Side-chain swaps in an antibody Fv against an Abi-like protein

The target was an Abi-like protein from Pedobacter nyackensis.

Target sequence: MCFELLTIGEMSHLYRGLKNNSDKKRIADFFELHPTVFTSWLHTLTYVRNICAHHSRLWNRDLAIEPELLIKPKGNWITTRYENNKRVFYFLCVLRYLLNRANPNNTMQTKIENLFLKYPTIPIKFLGIPSDGNGNLLNWKLEKIWQ

Starting Fv, each chain numbered sequentially: VH: DVQLQESGPSLVKPSQTLSLTCSVTGDRVASRIWSWIRKFPGNRLEYMGFVYILGETEYNPSLKSRISITRDTSKNQYYLDLNSVTTEDTATYYCANGFLEYWGQGTLVTVSA VL: DIVLTQSPATLSVTPGNSVSLSCRASQSVRKYFHWYQQKSHESPRLLIKYATDRMSGIPSRFSGSGSGTDFTLSINSVETEDFGMYFCQQFDDQPWTFGGGTKLEIK

The predicted pose of the binder on its target:
Amino acid sequence: MCFELLTIGEMSHLYRGLKNNSDKKRIADFFELHPTVFTSWLHTLTYVRNICAHHSRLWNRDLAIEPELLIKPKGNWITTRYENNKRVFYFLCVLRYLLNRANPNNTMQTKIENLFLKYPTIPIKFLGIPSDGNGNLLNWKLEKIWQ
Amino acid sequence: DVQLQESGPSLVKPSQTLSLTCSVTGDRVASRIWSWIRKFPGNRLEYMGFVYILGETEYNPSLKSRISITRDTSKNQYYLDLNSVTTEDTATYYCANGFLEYWGQGTLVTVSA
Amino acid sequence: DIVLTQSPATLSVTPGNSVSLSCRASQSVRKYFHWYQQKSHESPRLLIKYATDRMSGIPSRFSGSGSGTDFTLSINSVETEDFGMYFCQQFDDQPWTFGGGTKLEIK
């Protein structure tokens, strides 16, 4: 998790240093995002990386900054039931979306599952996964972004 | 729901700095991209710039030497400073969210001697 | 800068009739394009986002079409509350720009 954030942090720094709007548009288009949304998402990744670098807890908390939600991505995304951009699960969806474009063979779903198998006393609901009307967690793995 | 409210002087003298405040309720300034727009007499709208969630800014190049957009997240406010104004800066000024989906009510600023 | 040219500048219509408002961009803005309504003494109100997507609470008589350089806002069966200014806006390329507006007025 934190190693993937370090790589994205380097990309964020390079992207923000670009002066040519055409180059910014081309890079954001590779991810099927508007350049302003992409920049906002990179800022959020930098914020979360800083939390990780200080060994702070991510799960079961509201984040101080939220990824921009204004433009639906063109690629596979999540349904509106999952669009709580204050919780870390939404951030994991942002990261998965970006990784799916950069590395289609990423193992992020497996890594998340293995983490909660390794630490079974930590409920996965603390990521902020939404529940149905009966209090049961939705099956987030059915969302296309995670398949 | 999110509400935005502009405040500041309605009259500014030429060569002074125009300073406006946008007060935000129903959302957190630290969490979003926030914009400033102005409307001149004659119904011409001009996008002025915005501030990103980490405080970086993007400005309309026509204003870049004179404009500053800043934030105070503890007060849940963000600000416009426009330096060295002339009568051509007379306009109604609006704050809005980053993609201009929600606008404030607007405040008319007149620049005259 | 991308120039948005709105036509006509003024459109006079009898309530109940349908109208179309045009906005043409000087280069492709893809679908990063909005339509706004502004009535006297009010703030701009977002009607149609991304060229075609009607905002929640906007009556179904409003619709947007087009992509690239040519965009149309259609109002079927204009009502008296619809009179006012209409602006288009692109946000594909910086600086983001607005059209000059179309005034919709009673005939």

Nothing was measured at the bench; every structure and every change in binding was a model's prediction.

The first mutant carried H:A30Y (H: and L: mark the binder's heavy and light chains; target residues have no prefix). This CDR-H1 alanine grazed A64 and I65. The swap left predicted affinity about the same, and the starting design remained the incumbent. The tyrosine rested on A64, while H:R28 hydrogen-bonded to the L63 backbone but approached the like-charged K86, so gains and costs may have cancelled.

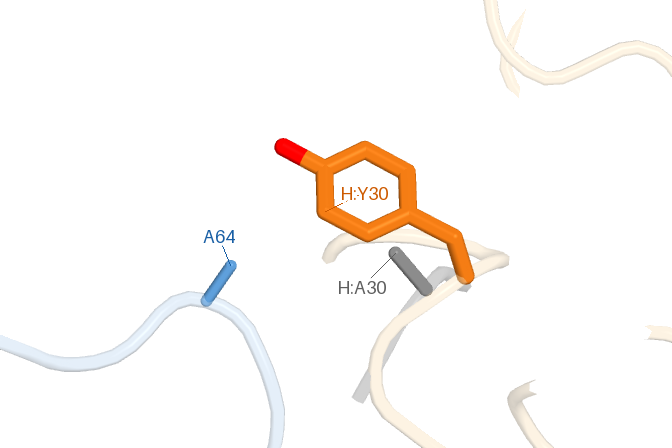
H:A30Y beside target A64, with the old side chain gray, the new one orange and the target blue. Dashes in these pictures mark polar contacts in a single prediction; the description keeps to bonds found in a majority of the models.

Next came H:Y52P + H:E101M. The CDR-H2 tyrosine lay against T36, T39 and H43 on a target helix, while the CDR-H3 glutamate only brushed L70. The change greatly decreased computed affinity and was dropped. No reliable pose emerged. Proline could not have covered the same surface as the aromatic ring, and may also have distorted the loop.

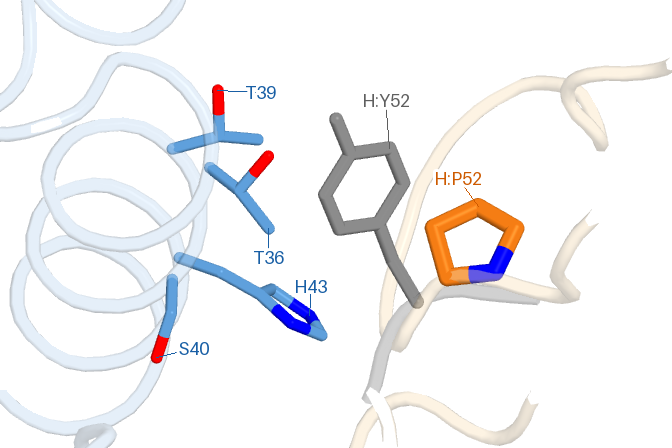
H:Y52P with target T36, T39, S40 and H43.

In H:I33S + H:I53Y + H:L54Q, three aliphatic residues were replaced. H:I33 had skimmed T36, S40 and E68, H:I53 had packed against H43, and H:L54 against H43 and T46. Given these swaps, the model expected diminished binding, and the incumbent stayed. The new contacts were uncertain; lost nonpolar surface or crowding by the tyrosine could have been responsible.

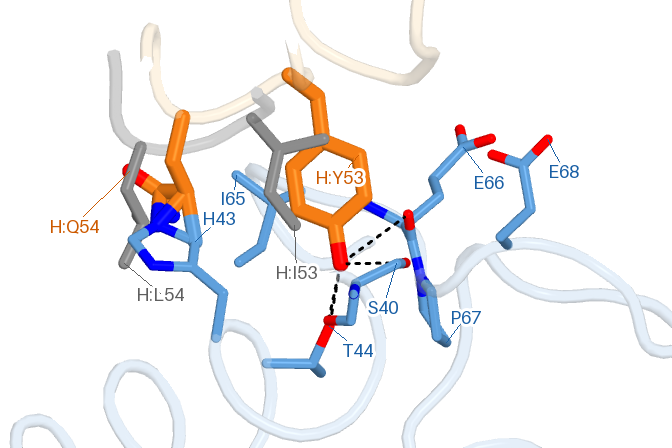
H:I53Y + H:L54Q among target residues including S40, H43, T44 and I65.

The mutant H:Y52N + H:G98Y + H:F99L altered the helix-facing tyrosine and two CDR-H3 residues. The glycine had no lasting contact, but H:F99 touched H34, T36, V37, E68, L70 and I71. The combination was predicted to make the Fv bind far worse and was discarded. It could not be placed with confidence, plausibly because two aromatic contacts had been removed together.

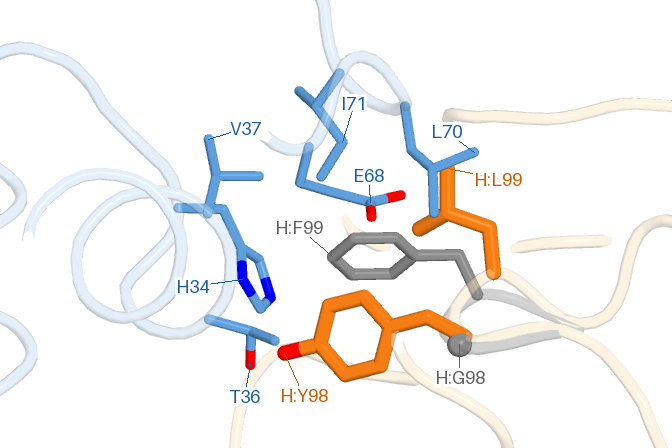
H:G98Y + H:F99L laid onto the earlier pose, with target H34, T36, V37, E68, L70 and I71.

H:R32H + H:Y52N paired the same tyrosine swap with one in CDR-H1, where the arginine formed a salt bridge with E66. This lowered predicted affinity and was not kept. The pose was unresolved. A mostly neutral histidine would be a poorer partner for glutamate, and asparagine would cover less of the helix, so either could have contributed.

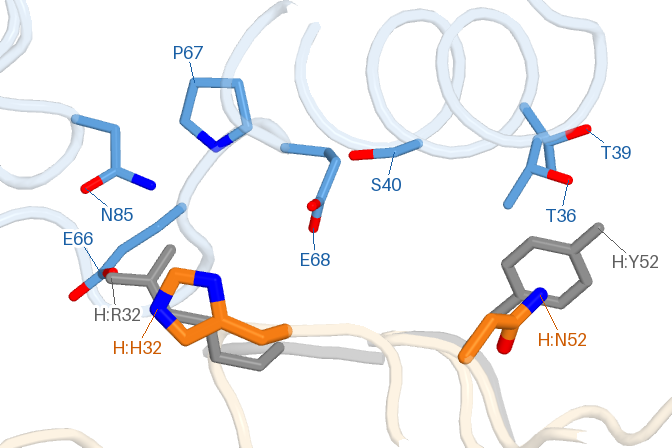
H:R32H + H:Y52N with target residues including T36, T39, S40 and E66.

H:I53V + L:D92R shortened the isoleucine on H43 and reversed the charge of a CDR-L3 aspartate paired with K25. The change increased modelled affinity, and this mutant became the incumbent. The valine touched both H43 and I65, H:R28 hydrogen-bonded to the A64 backbone, and H:I33 settled against E68. L:R30 no longer sat near the like-charged K25.

There were apparent costs too. L:R92 now lay near K25 and L:K31 near K72, while H:E56 lost a salt bridge to R16 and H:F99 lost L70. A better fit of the heavy-chain loops may have outweighed these, but neither swap was tried alone.

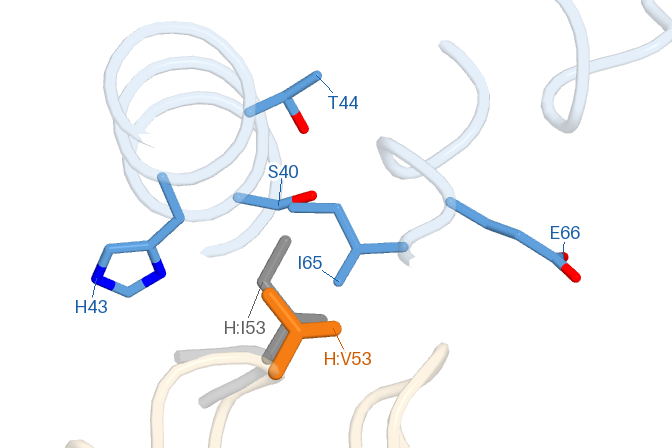
H:I53V with target S40, H43, T44, I65 and E66.

In the new incumbent, H:I33 lay on E68, L:Y50 lay on I71 and K72, and L:D53 formed a salt bridge with K72. Given H:I33A + L:Y50R + L:D53N, the model expected greatly diminished binding, and the swaps were dropped. No dependable pose was found. Adding a positive charge to CDR-L2 while removing a negative one probably suited K72 poorly, and alanine offered less surface for packing.

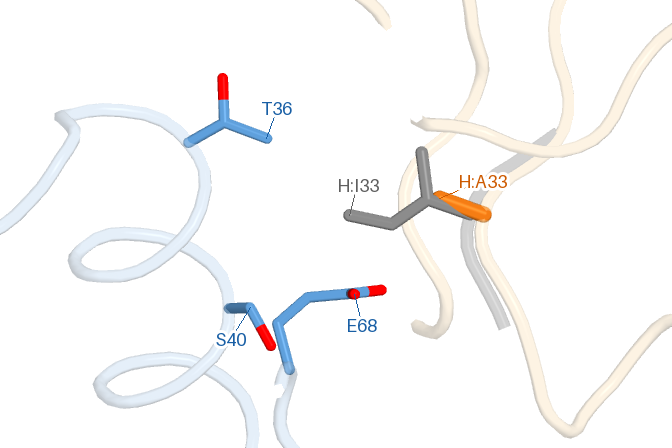
H:I33A laid onto the earlier pose, with target T36, S40 and E68.

H:F50Y + H:F99M replaced two phenylalanines, the first touching T36 and the second H34, T36, V37, E68 and I71. The pair made predicted binding far worse, so the incumbent stood. The contacts could not be assigned. Flexible methionine may have been a poor substitute for a flat ring, though the added hydroxyl on H:Y50 could also have interfered.

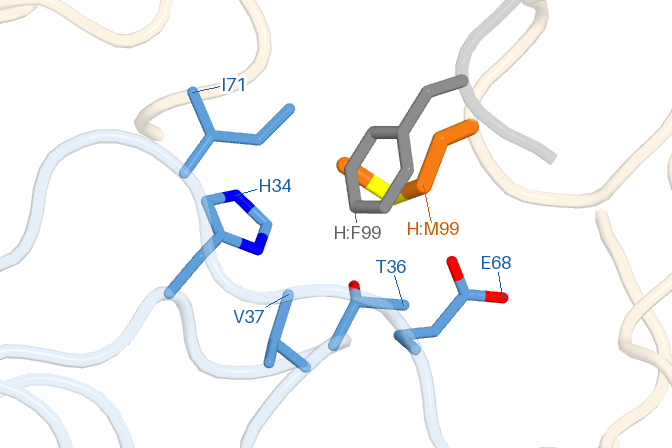
H:F99M with target H34, T36, V37, E68 and I71.

The single swap H:F50L then changed only the CDR-H2 phenylalanine against T36. It raised predicted affinity and was carried forward. The leucine made no persistent target contact, so the contacts did not explain the gain. Possibly a smaller side chain gave its neighbours room to settle.

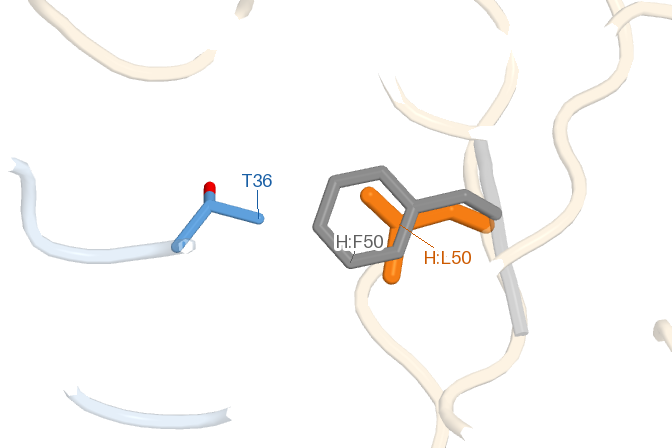
H:F50L beside target T36.

H:R32D + H:L54R changed the arginine paired with E66 and the leucine resting on H43 and T46. This sharply decreased computed affinity and was set aside. The model gave no trustworthy pose. Aspartate would be expected to repel E66, and arginine brought a charge to a site where a nonpolar group had packed.

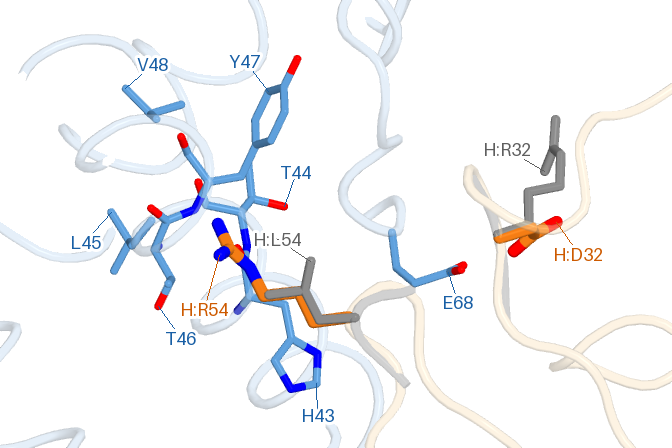
H:R32D + H:L54R laid onto the earlier pose, with target residues including H43, T46 and E68.

H:R32K + L:Y50I + L:R54S involved the partner of E66, the tyrosine on I71 and K72, and a CDR-L2 arginine without a stable contact. Given these swaps, the model expected improved binding, and the mutant became the incumbent. Lysine kept the salt bridge and also packed against E66. Isoleucine retained I71 and K72, although L:F91 lost a contact with I71. Preserving charge and nonpolar packing probably made the swaps tolerable, but the gain could not be assigned to any one.

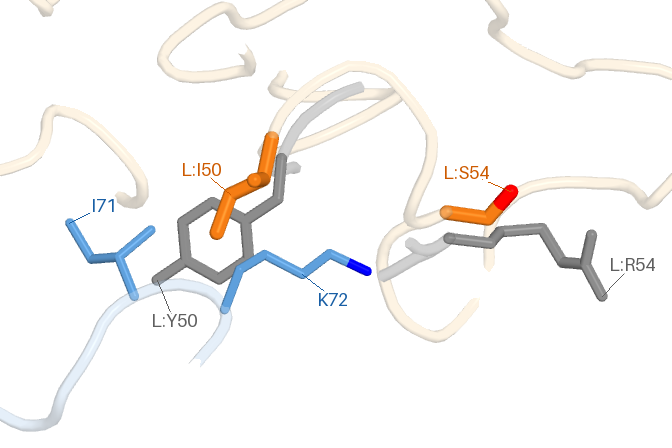
L:Y50I + L:R54S with target I71 and K72.

L:D53F put an aromatic ring in place of the aspartate paired with K72. It was predicted to make the Fv bind worse and was not retained. The phenylalanine scarcely reached K72. L:F91 regained I71, but this apparently did not repay the lost salt bridge.

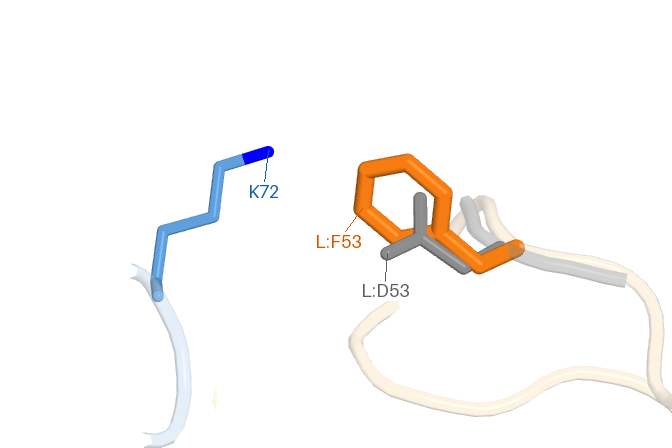
L:D53F beside target K72.

L:Y32D exchanged the CDR-L1 tyrosine that lay against H34 and I71. It lowered predicted affinity greatly, leaving the incumbent in place. Although the pose was uncertain, this single swap located the cause. A short, charged aspartate probably could not span both residues and would be costly to bury beside isoleucine.

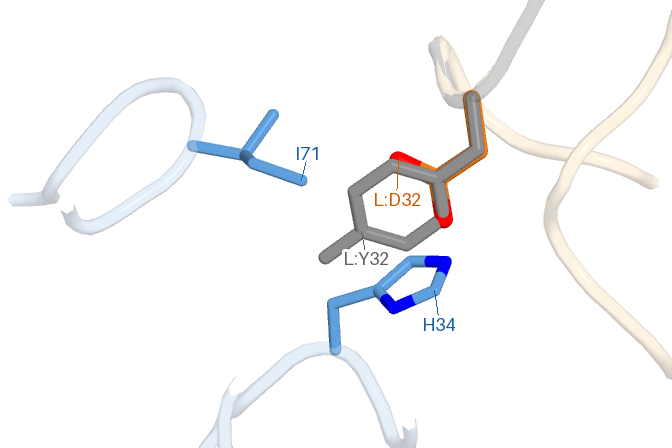
L:Y32D laid onto the earlier pose, with target H34 and I71.

L:Y32D + L:I50L repeated that swap and also changed the isoleucine on I71 and K72. The change greatly decreased modelled affinity relative to the incumbent and was dropped. Leucine kept both contacts, but aspartate only grazed H34. The pose shifted, H:E56 lost a salt bridge with K24, and H:F99 left E68, suggesting that the tyrosine had helped position the whole Fv.

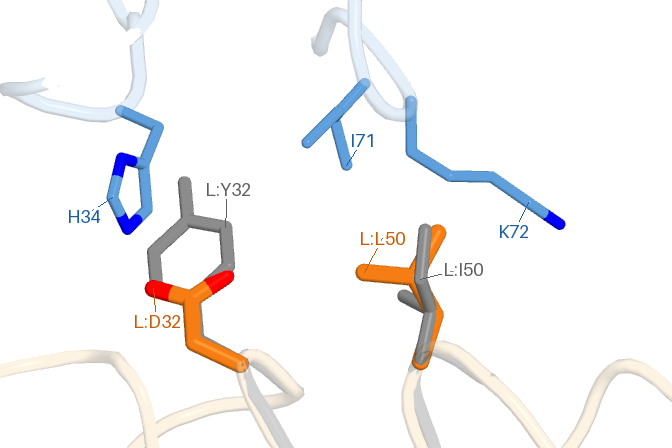
L:Y32D + L:I50L with target H34, I71 and K72, the old binder laid onto the new pose.

H:Y52S changed only the tyrosine covering T36, T39 and H43. Given this swap, the model expected much diminished binding, and the incumbent stayed. Serine merely brushed H43, H:L54 lost T46, and H:E56 lost K24. L:R92 gained a salt bridge with D29 but came close to K25. The ring thus appeared both to cover the helix and to support its neighbours, consistent with the losses in every earlier mutant that lacked it.

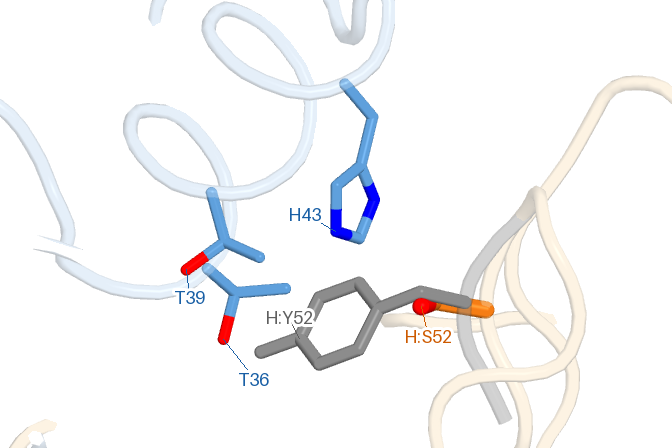
H:Y52S with target T36, T39 and H43.

In H:E56L + L:T52S, the original glutamate had paired with K24 and both hydrogen-bonded to and packed against H43; the threonine had just reached K72. The swaps made predicted binding worse and were not kept. Leucine preserved only the packing on H43, and serine had no lasting contact. Loss of the glutamate's polar interactions was the likelier cause, though it was not isolated.

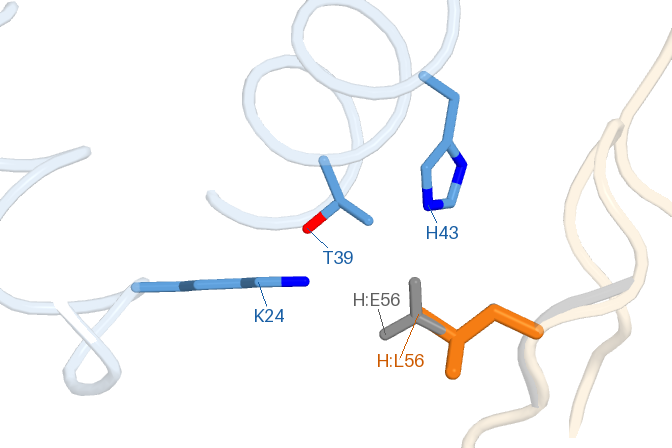
H:E56L with target K24, T39 and H43.

The best design overall carried H:R32K + H:F50L + H:I53V + L:Y50I + L:R54S + L:D92R. It was predicted to bind far better than the starting Fv, and its interface was modelled with confidence.

Final sequence: VH: DVQLQESGPSLVKPSQTLSLTCSVTGDRVASKIWSWIRKFPGNRLEYMGLVYVLGETEYNPSLKSRISITRDTSKNQYYLDLNSVTTEDTATYYCANGFLEYWGQGTLVTVSA VL: DIVLTQSPATLSVTPGNSVSLSCRASQSVRKYFHWYQQKSHESPRLLIKIATDSMSGIPSRFSGSGSGTDFTLSINSVETEDFGMYFCQQFRDQPWTFGGGTKLEIK

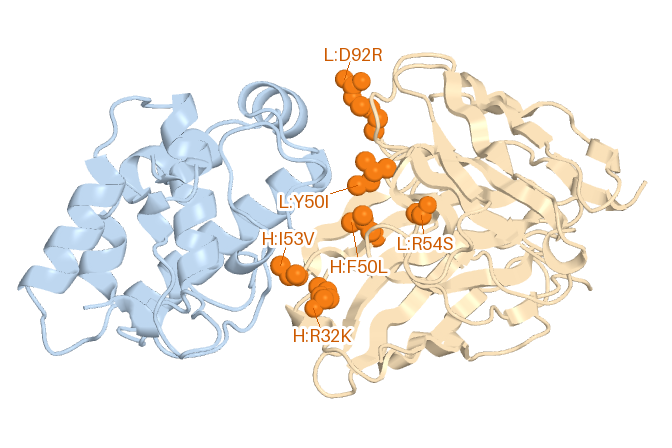
The final complex, with the target pale blue, the binder pale orange and side chains that differ from the start as orange spheres.

Against this target, the predictions favored aromatic rings at the centre of the interface: H:Y52 on T36, T39 and H43, and L:Y32 on H34 and I71. H:F99 appeared to belong with them, although it was only changed in combination. Around these, the favored designs had aliphatic residues, with H:I33 on E68, H:V53 and H:L54 on H43, and L:I50 on I71 and K72. H:L50 was preferred to phenylalanine despite making less contact.

The predictions also favored complementary charges, with H:K32 facing E66, H:E56 facing K24 and L:D53 facing K72, although the salt bridge from L:D92 was given up in an improved mutant. They disfavored replacing the central rings with small or polar residues, and every mutant that removed or reversed the charge at one of those three positions was expected to bind more weakly.